# Mutating a helical minibinder against a MarR-type domain

The starting design is a 63-residue minibinder made of two helices and a connecting loop, set against an HTH marR-type domain-containing protein from Gammaproteobacteria.

Target sequence: MAIQDFSRSLPMMLYQALDVLLPKFRRIFNEYGLTEQQWRILRVLWEHKKIALGKLSDLTLIPSPSLVGIVDRLEFSGFITRDRSKKDRRVVYVLATKKGREMEKKVMPRVLDTYNEIRESFEPDEWDQLIDSLKKITVMEELKR

Starting binder sequence: SDSDFDAFLFLLFALRTPLTRFVDAFRRNPDPDSPEFQRAERRFQRDARRAFRAFRRRLERRQ

Backbone model:
Amino acid sequence: MAIQDFSRSLPMMLYQALDVLLPKFRRIFNEYGLTEQQWRILRVLWEHKKIALGKLSDLTLIPSPSLVGIVDRLEFSGFITRDRSKKDRRVVYVLATKKGREMEKKVMPRVLDTYNEIRESFEPDEWDQLIDSLKKITVMEELKR
Amino acid sequence: SDSDFDAFLFLLFALRTPLTRFVDAFRRNPDPDSPEFQRAERRFQRDARRAFRAFRRRLERRQ
Repeated sequence: MAIQDFSRSLPMMLYQALDVLLPKFRRIFNEYGLTEQQWRILRVLWEHKKIALGKLSDLTLIPSPSLVGIVDRLEFSGFITRDRSKKDRRVVYVLATKKGREMEKKVMPRVLDTYNEIRESFEPDEWDQLIDSLKKITVMEELKR
Repeated sequence: SDSDFDAFLFLLFALRTPLTRFVDAFRRNPDPDSPEFQRAERRFQRDARRAFRAFRRRLERRQ
């Protein structure tokens, strides 16, 4: 692969897209005292009543060693709490507290406004085609099995 | 939809470290035949497969 070919490759294009988009969302998160990884954890917990730590790692794609430290900080700050399973004491559930759920009401409107602003830069068909194209990548991988 | 954008944003955040690592490896040694670049490419492919699988699952979870 020539240097010029890599510059136009999908990894480089995604890297450049992230470089354009990340500051917009990071600014929002930082205004509310959240890191991006903290927001990802909370975002998953806002969708679930409670969730086991192992599943949270899978859904956020934050490795378990890193996840434990971030969960500790979120718990110390009062946004989440742990709840040990009565059926299997080795299983620890995590859930958002009242403070954590109130954070959703503050942060997500700003996030959704930014989603809309970015989408408005595209023709409606372009955005849907991008999403569909990204979905096709996962299907191609499964067919290689 | 907002859930589609949400899934896309999760994908980009999940790819941030793998992408940075891969781009840095390219910048250090832009030779695609080098063992270093090839190892970085394989690592990126593994991380990317996991991230795209999670992206598909999130899109399929409605609302």

All structures and outcomes here are computed, and only experiments could confirm them.

The binder's first helix runs along a largely hydrophobic, helical surface. Binder Phe5 and Phe8 lie near target Trp127, Phe10 and Phe13 meet target Trp39 and Arg40, and Leu19, Phe22 and Val23 cover the target's N-terminal region. Binder Asp2 and Asp6 form salt bridges with target Arg119 and Arg43, respectively. The second helix rests on target Leu61 and the C-terminal helix around Leu134.

Every mutation is in the binder, and each mutant is compared with the working design, the best so far, which is initially the starting sequence.

## p.Asp6Leu

With p.Asp6Leu in the first helix, the mutant ranks lower and is set aside. Binder Asp6 has a salt bridge to target Arg43 and a hydrogen bond to Tyr115, despite lying near the like-charged Glu47. Leucine touches target Arg43 and Met108 but can form neither bond, and the added hydrophobic contact apparently does not compensate.

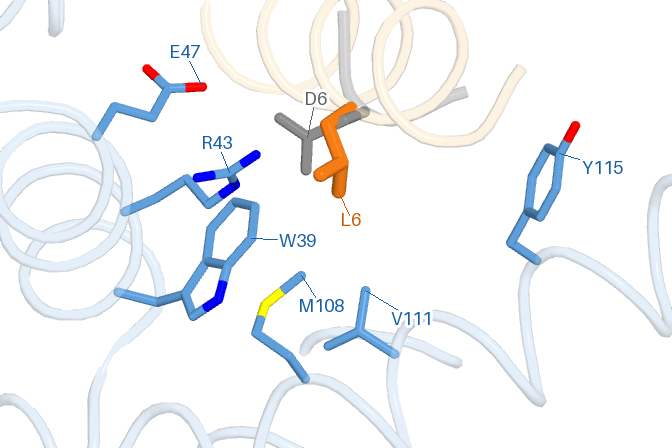
Binder p.Asp6Leu near target Arg43, Glu47, Met108 and Tyr115, with the old side chain gray, the new one orange and target residues blue. These views use one predicted model apiece and draw its polar contacts as dashes; only those that persist from model to model count as bonds in the text.

## p.Leu19Tyr and p.Thr20Val

Together, p.Leu19Tyr and p.Thr20Val are predicted to be severely damaging. Binder Leu19 normally sits against target Pro11, Leu14 and Tyr15, while Thr20 only grazes Tyr15. The mutant cannot be placed reliably on the target, so it has no contacts to interpret. Tyrosine may be too bulky here, but either mutation could be responsible, and neither is kept.

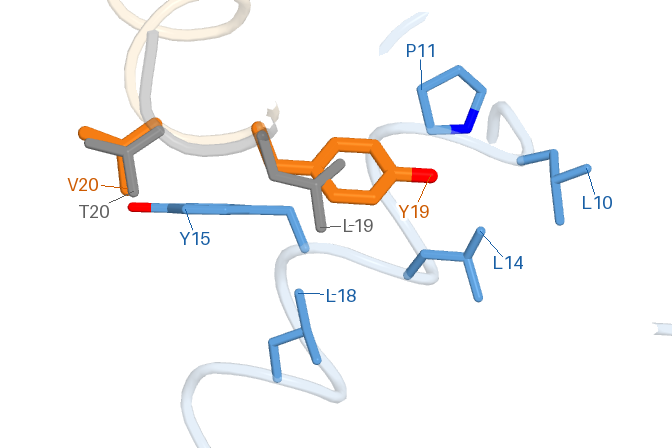
Binder p.Leu19Tyr and p.Thr20Val beside target Pro11, Leu14, Tyr15 and Leu18.

## p.Arg61Lys

Near the binder's C-terminus, p.Arg61Lys is predicted to be tolerated, with no clear change in rank. The arginine only brushes target Leu59, and lysine keeps the positive charge without finding a lasting partner. Little seems to be at stake in this exchange, and the working design retains Arg61.

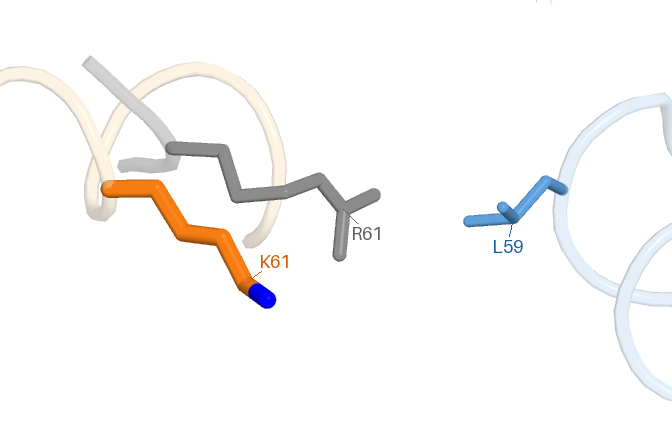
Binder p.Arg61Lys next to target Leu59.

## p.Asp2Gln and p.Leu19Val

The mutant carrying p.Asp2Gln and p.Leu19Val ranks about level with the working design, which stays as it is. Binder Gln2 gives up the salt bridge to target Arg119. Binder Val19 holds on to target Leu14 and Tyr15 and trades Pro11 for Leu18. A smaller aliphatic residue seems able to serve this patch, and the Arg119 bridge looks dispensable, although a new bridge from binder Arg61 to target Glu47 may offset its loss.

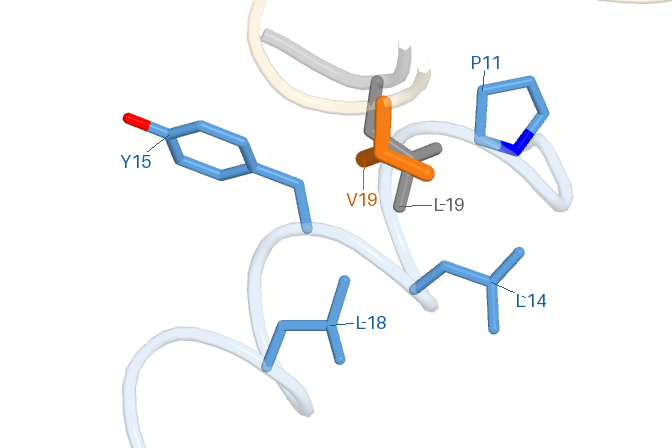
Binder p.Leu19Val among target Pro11, Leu14, Tyr15 and Leu18.

## p.Phe8Tyr, p.Val23Ile and p.Phe26Met

Combining p.Phe8Tyr, p.Val23Ile and p.Phe26Met is expected to hurt badly, and all are dropped. In the working design, binder Phe8 contacts target Trp127 and Leu134, Val23 contacts Met12 and Tyr15, and Phe26 contacts Ile3 and Phe6. These conservative-looking changes touch both ends of the first helix and leave the model with no dependable arrangement of the complex. The cause cannot be traced to any one of them.

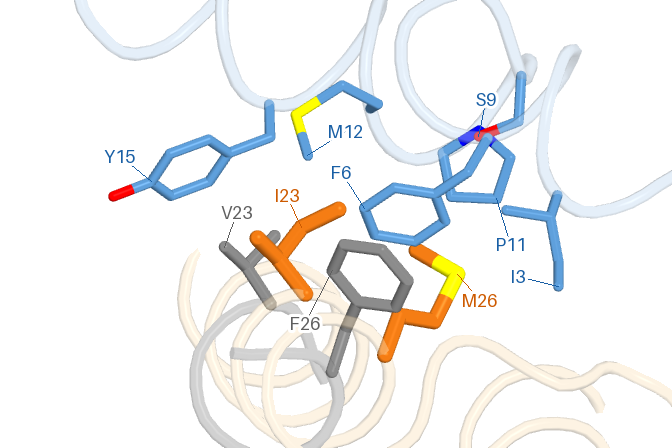
Binder p.Val23Ile and p.Phe26Met near target Ile3, Phe6, Met12 and Tyr15.

## p.Phe55Trp and p.Arg61Glu

In the second helix, p.Phe55Trp with p.Arg61Glu ranks lower and is not adopted. Binder Trp55 keeps the phenylalanine's contact with target Leu134 and extends to Lys135 and Thr138, while Glu61 has no stable partner. Farther away, the binder's N-terminus loses its bonds to target Arg119. The larger ring may shift how the binder sits, though the charge reversal could also matter.

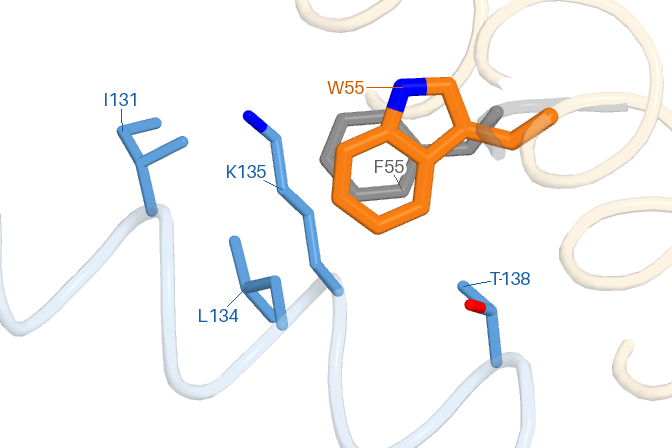
Binder p.Phe55Trp against target Ile131, Leu134, Lys135 and Thr138.

## p.Phe8Tyr and p.Thr20Val

Pairing p.Phe8Tyr with p.Thr20Val gives a mutant that ranks far lower and is discarded. Binder Tyr8 leaves target Trp127 and Leu134 for Ile131, and Val20 settles against target Tyr15. A hydroxyl may be hard to accommodate in the nonpolar site that Phe8 occupies. However, each mutation has already appeared in another severely damaged mutant, and neither is tested alone, so both remain suspect.

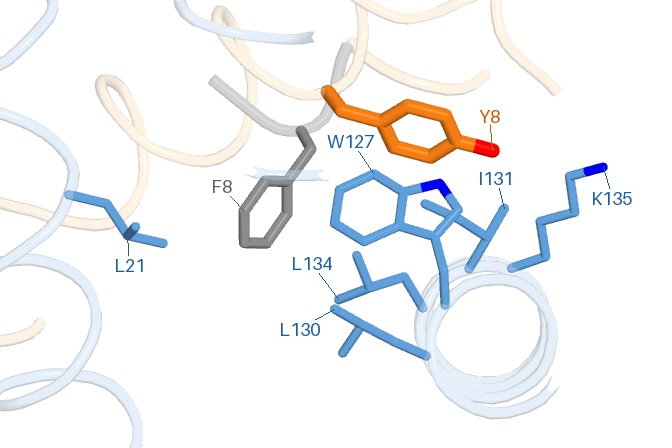
Binder p.Phe8Tyr near target Trp127, Ile131 and Leu134.

## p.Phe10Leu

On its own, p.Phe10Leu is expected to hurt. Binder Phe10 spans target Trp39, Arg40, Arg43 and Val44, whereas leucine reaches only Trp39 and Arg40. The salt bridge from binder Asp2 to target Arg119 also disappears. A broad, flat ring probably suits this surface of tryptophan and long arginine side chains better than a short branch does, so Phe10 stays.

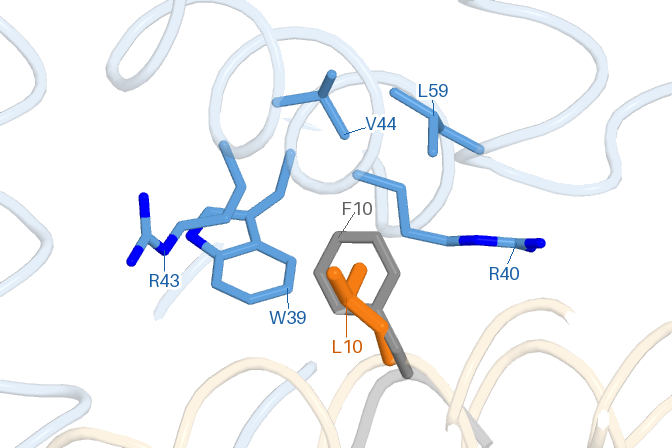
Binder p.Phe10Leu facing target Trp39, Arg40, Arg43 and Val44.

## p.Phe5Met

The single mutation p.Phe5Met is predicted to be advantageous and enters the working design. Binder Phe5 lies against target Tyr115, Ile118, Arg119 and Trp127. Methionine keeps Tyr115 but turns toward Val111 and Leu112, while binder Phe8 gains contact with Tyr115 and Phe10 with target Thr60. In this background, the flexible side chain may let the helix settle more comfortably, even though the binder's N-terminal bonds to target Arg119 are lost.

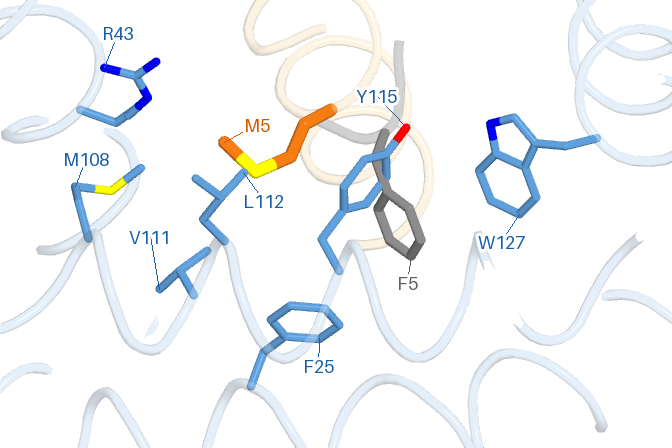
Binder p.Phe5Met among target Val111, Leu112, Tyr115 and Trp127.

## p.Asp2Asn, p.Asp4Glu and p.Phe22Leu

With p.Asp2Asn, p.Asp4Glu and p.Phe22Leu, the mutant ranks higher, and all three are carried forward. Binder Asp4 hardly reaches target Tyr115, but the longer Glu4 forms hydrogen bonds to Tyr115 and Trp127 and leans on Ile131, at the price of approaching the like-charged Asp128. Binder Asn2 remains marginal, and Leu22 preserves the contacts with target Phe6 and Pro11. The new hydrogen bonds are a plausible explanation, but the contribution of Glu4 is not isolated.

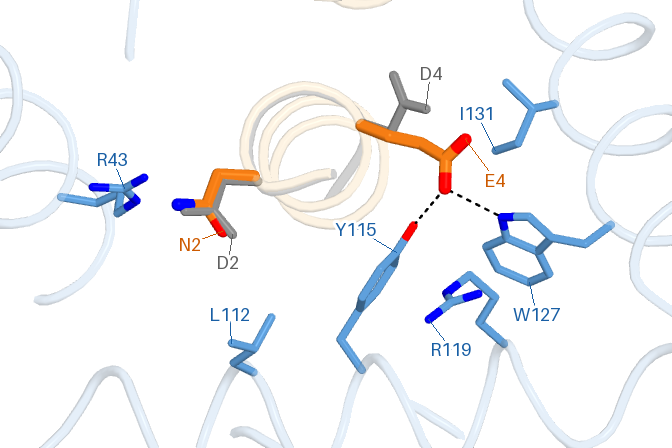
Binder p.Asp4Glu and p.Asp2Asn near target Leu112, Tyr115, Trp127 and Ile131.

## p.Met5Phe

Reverting with p.Met5Phe leaves the rank essentially unchanged, and Met5 is retained. The restored ring keeps methionine's contacts with target Leu112 and Tyr115 and adds Trp39, Met108 and Val111, instead of returning to its original place by Trp127. Methionine's earlier advantage therefore seems to depend on the surrounding sequence, perhaps because binder Glu4 now engages target Trp127.

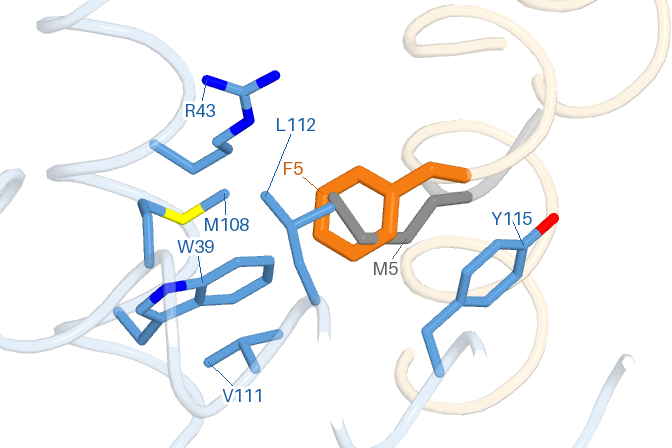
Binder p.Met5Phe among target Trp39, Met108, Val111, Leu112 and Tyr115.

## p.Met5Phe and p.Leu59Ile

When p.Met5Phe is joined by p.Leu59Ile, the result is predicted to be damaging, and neither is kept. Binder Phe5 sits much as before. In the second helix, binder Ile59 keeps target Lys135 but loses Ile131, as does the nearby binder Phe55. Since the reversion alone is neutral, p.Leu59Ile is the likely cause. Isoleucine branches closer to the backbone than leucine, which may spoil the fit between the helices.

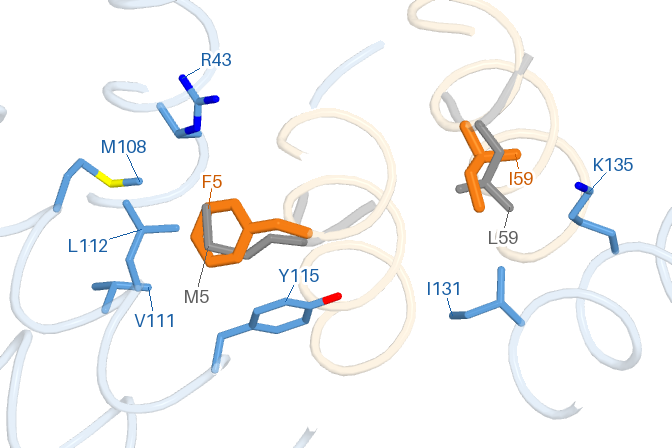
Binder p.Met5Phe and p.Leu59Ile with target Leu112, Tyr115, Ile131 and Lys135.

## p.Arg27Gln and p.Pro32Ala

The pair p.Arg27Gln and p.Pro32Ala is expected neither to help nor to hurt, and the working design stands. Binder Arg27, late in the first helix, skims target Tyr15, and Pro32, in the loop, skims target Ile3. Neither replacement makes a persistent contact, consistent with both positions lying at the fringe of the interface.

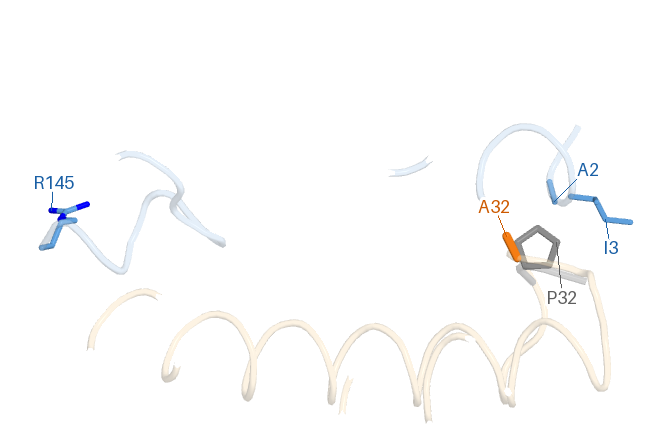
Binder p.Pro32Ala near target Ala2, Ile3 and Arg145.

## p.Leu19Trp, p.Gln45Gly and p.Ala54Trp

A mutant with p.Leu19Trp, p.Gln45Gly and p.Ala54Trp ranks lower and is left behind. Binder Trp19 meets the same target residues as leucine: Pro11, Leu14, Tyr15 and Leu18. Binder Trp54 stays on target Leu61 and adds a hydrogen bond to the Asp58 backbone, while Gly45 loses a faint contact with target Leu143. Elsewhere, binder Phe13 parts from target Trp39, and Phe44 from Pro11. The large rings may displace their neighbors, or glycine may weaken the second helix, but these possibilities cannot be separated.

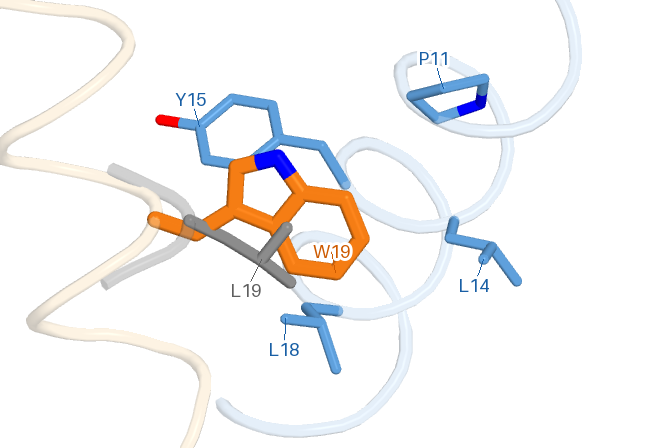
Binder p.Leu19Trp against target Pro11, Leu14, Tyr15 and Leu18.

## p.Met5Val and p.Pro30Arg

Introducing p.Met5Val and p.Pro30Arg is predicted to be tolerated, without a gain that would change the working design. Binder Val5 still reaches target Leu112 and Tyr115, suggesting that this site now accepts hydrophobic residues of quite different sizes. In the binder's loop, Arg30 loses only proline's glancing contact with target Ile3.

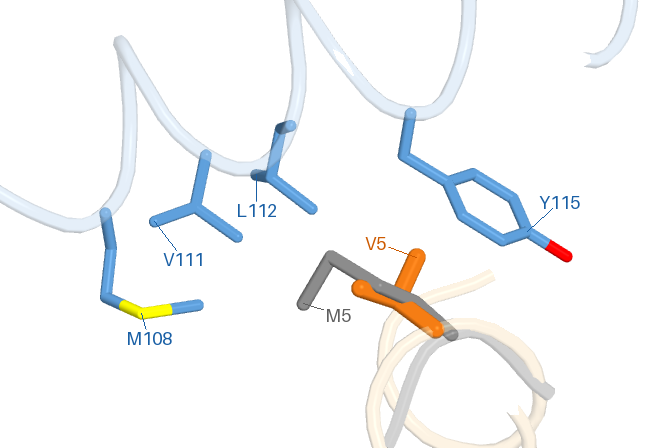
Binder p.Met5Val beside target Met108, Val111, Leu112 and Tyr115.

## p.Glu4Asp, p.Met5Asp and p.Pro32Arg

Taken together, p.Glu4Asp, p.Met5Asp and p.Pro32Arg rank far lower, and none is retained. Binder Asp4 exchanges the hydrogen bonds to target Tyr115 and Trp127 for a salt bridge with Lys135. Binder Asp5 leaves target Leu112, pairs with Arg119 and bonds to Trp127, close to the negative Asp128. Binder Arg32 touches target Phe6. The new salt bridges do not rescue the mutant, possibly because a charge at position 5 is costly to bury and forfeits hydrophobic packing, though the other mutations may contribute.

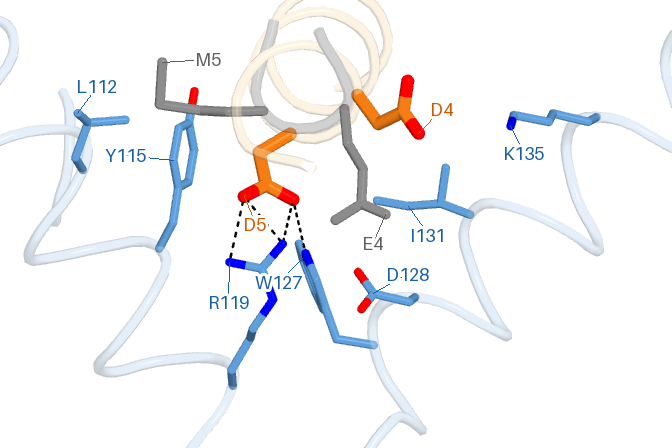
Binder p.Met5Asp and p.Glu4Asp near target Tyr115, Arg119, Trp127, Asp128 and Lys135.

## p.Glu4Gln, p.Phe55Gln and p.Arg61Phe

The combination of p.Glu4Gln, p.Phe55Gln and p.Arg61Phe is expected to hurt greatly and is not taken up. Binder Gln4 keeps target Ile131 but loses the hydrogen bonds, and Gln55 abandons the patch of target Ile131, Leu134 and Lys135. Binder Phe61 finds a new surface on target His48, Ile51, Lys55 and Leu59, while Phe10 comes away from target Trp39, Arg40 and Arg43. Whichever mutation drives it, the new peripheral contact seems a poor trade for the central ones.

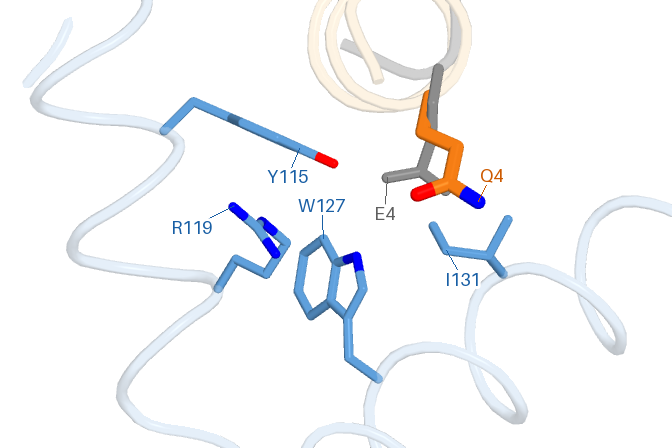
Binder p.Glu4Gln near target Tyr115, Arg119, Trp127 and Ile131.

## p.Arg16Asp and p.Phe26Trp

Making p.Arg16Asp and p.Phe26Trp is predicted to be advantageous, and both join the working design. Binder Arg16 rests on target Leu22 but lies near the like-charged Arg26. Aspartate keeps the Leu22 contact and turns that repulsion into a salt bridge. Binder Trp26 stays on target Phe6 and loses Ile3. The charge reversal offers the clearest chemical explanation, although the tryptophan may share the credit.

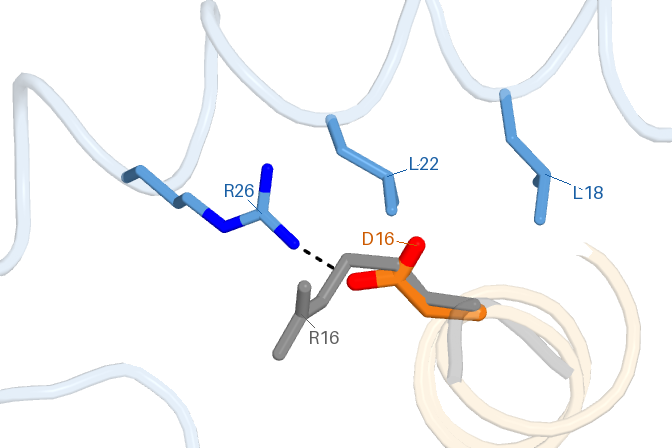
Binder p.Arg16Asp facing target Leu18, Leu22 and Arg26.

## The final design

The best design overall carries p.Asp2Asn, p.Asp4Glu, p.Phe5Met, p.Arg16Asp, p.Phe22Leu and p.Phe26Trp. It ranks far higher than the starting design, and its interface is predicted with confidence.

Final binder sequence: SNSEMDAFLFLLFALDTPLTRLVDAWRRNPDPDSPEFQRAERRFQRDARRAFRAFRRRLERRQ

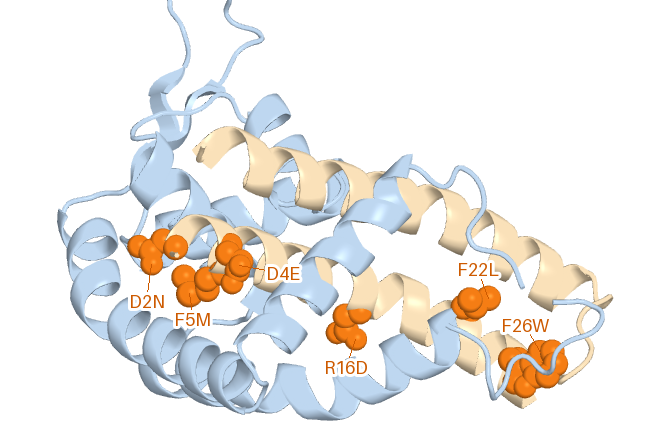
The whole final complex, with the target pale blue, the binder pale orange and side chains that differ from the start as orange spheres.

## What this target wants from a binder

The predictions favor a hydrophobic first helix with an aromatic center. Binder Phe10 covers the target surface from Trp39 to Val44 better than leucine does. Phe8 sits on target Tyr115, Trp127 and Leu134, and Phe13, though never mutated, also makes broad contact. Position 5 suits a hydrophobic residue against target Leu112 and Tyr115, with methionine, phenylalanine and valine comparable in the later background. Position 19 accommodates leucine or valine. On the second helix, the models favor keeping Phe55 and Leu59 against the target's C-terminal helix, whereas binder positions 27, 30 and 32 appear more permissive.

Around this core, the predictions favor acidic residues with well-placed partners: binder Asp6 for target Arg43 and, on the evidence of combined mutants, Glu4 for target Tyr115 and Trp127 and Asp16 for target Arg26.

They disfavor leucine at binder position 6 and probably isoleucine at 59. Tyrosine at 8, valine at 20, aspartate at 5, large aromatics at 19 and replacements for Phe55 also warrant caution, although each appears only alongside other mutations. Extra contacts or salt bridges do not reliably raise the predicted rank, especially when the hydrophobic core is disturbed.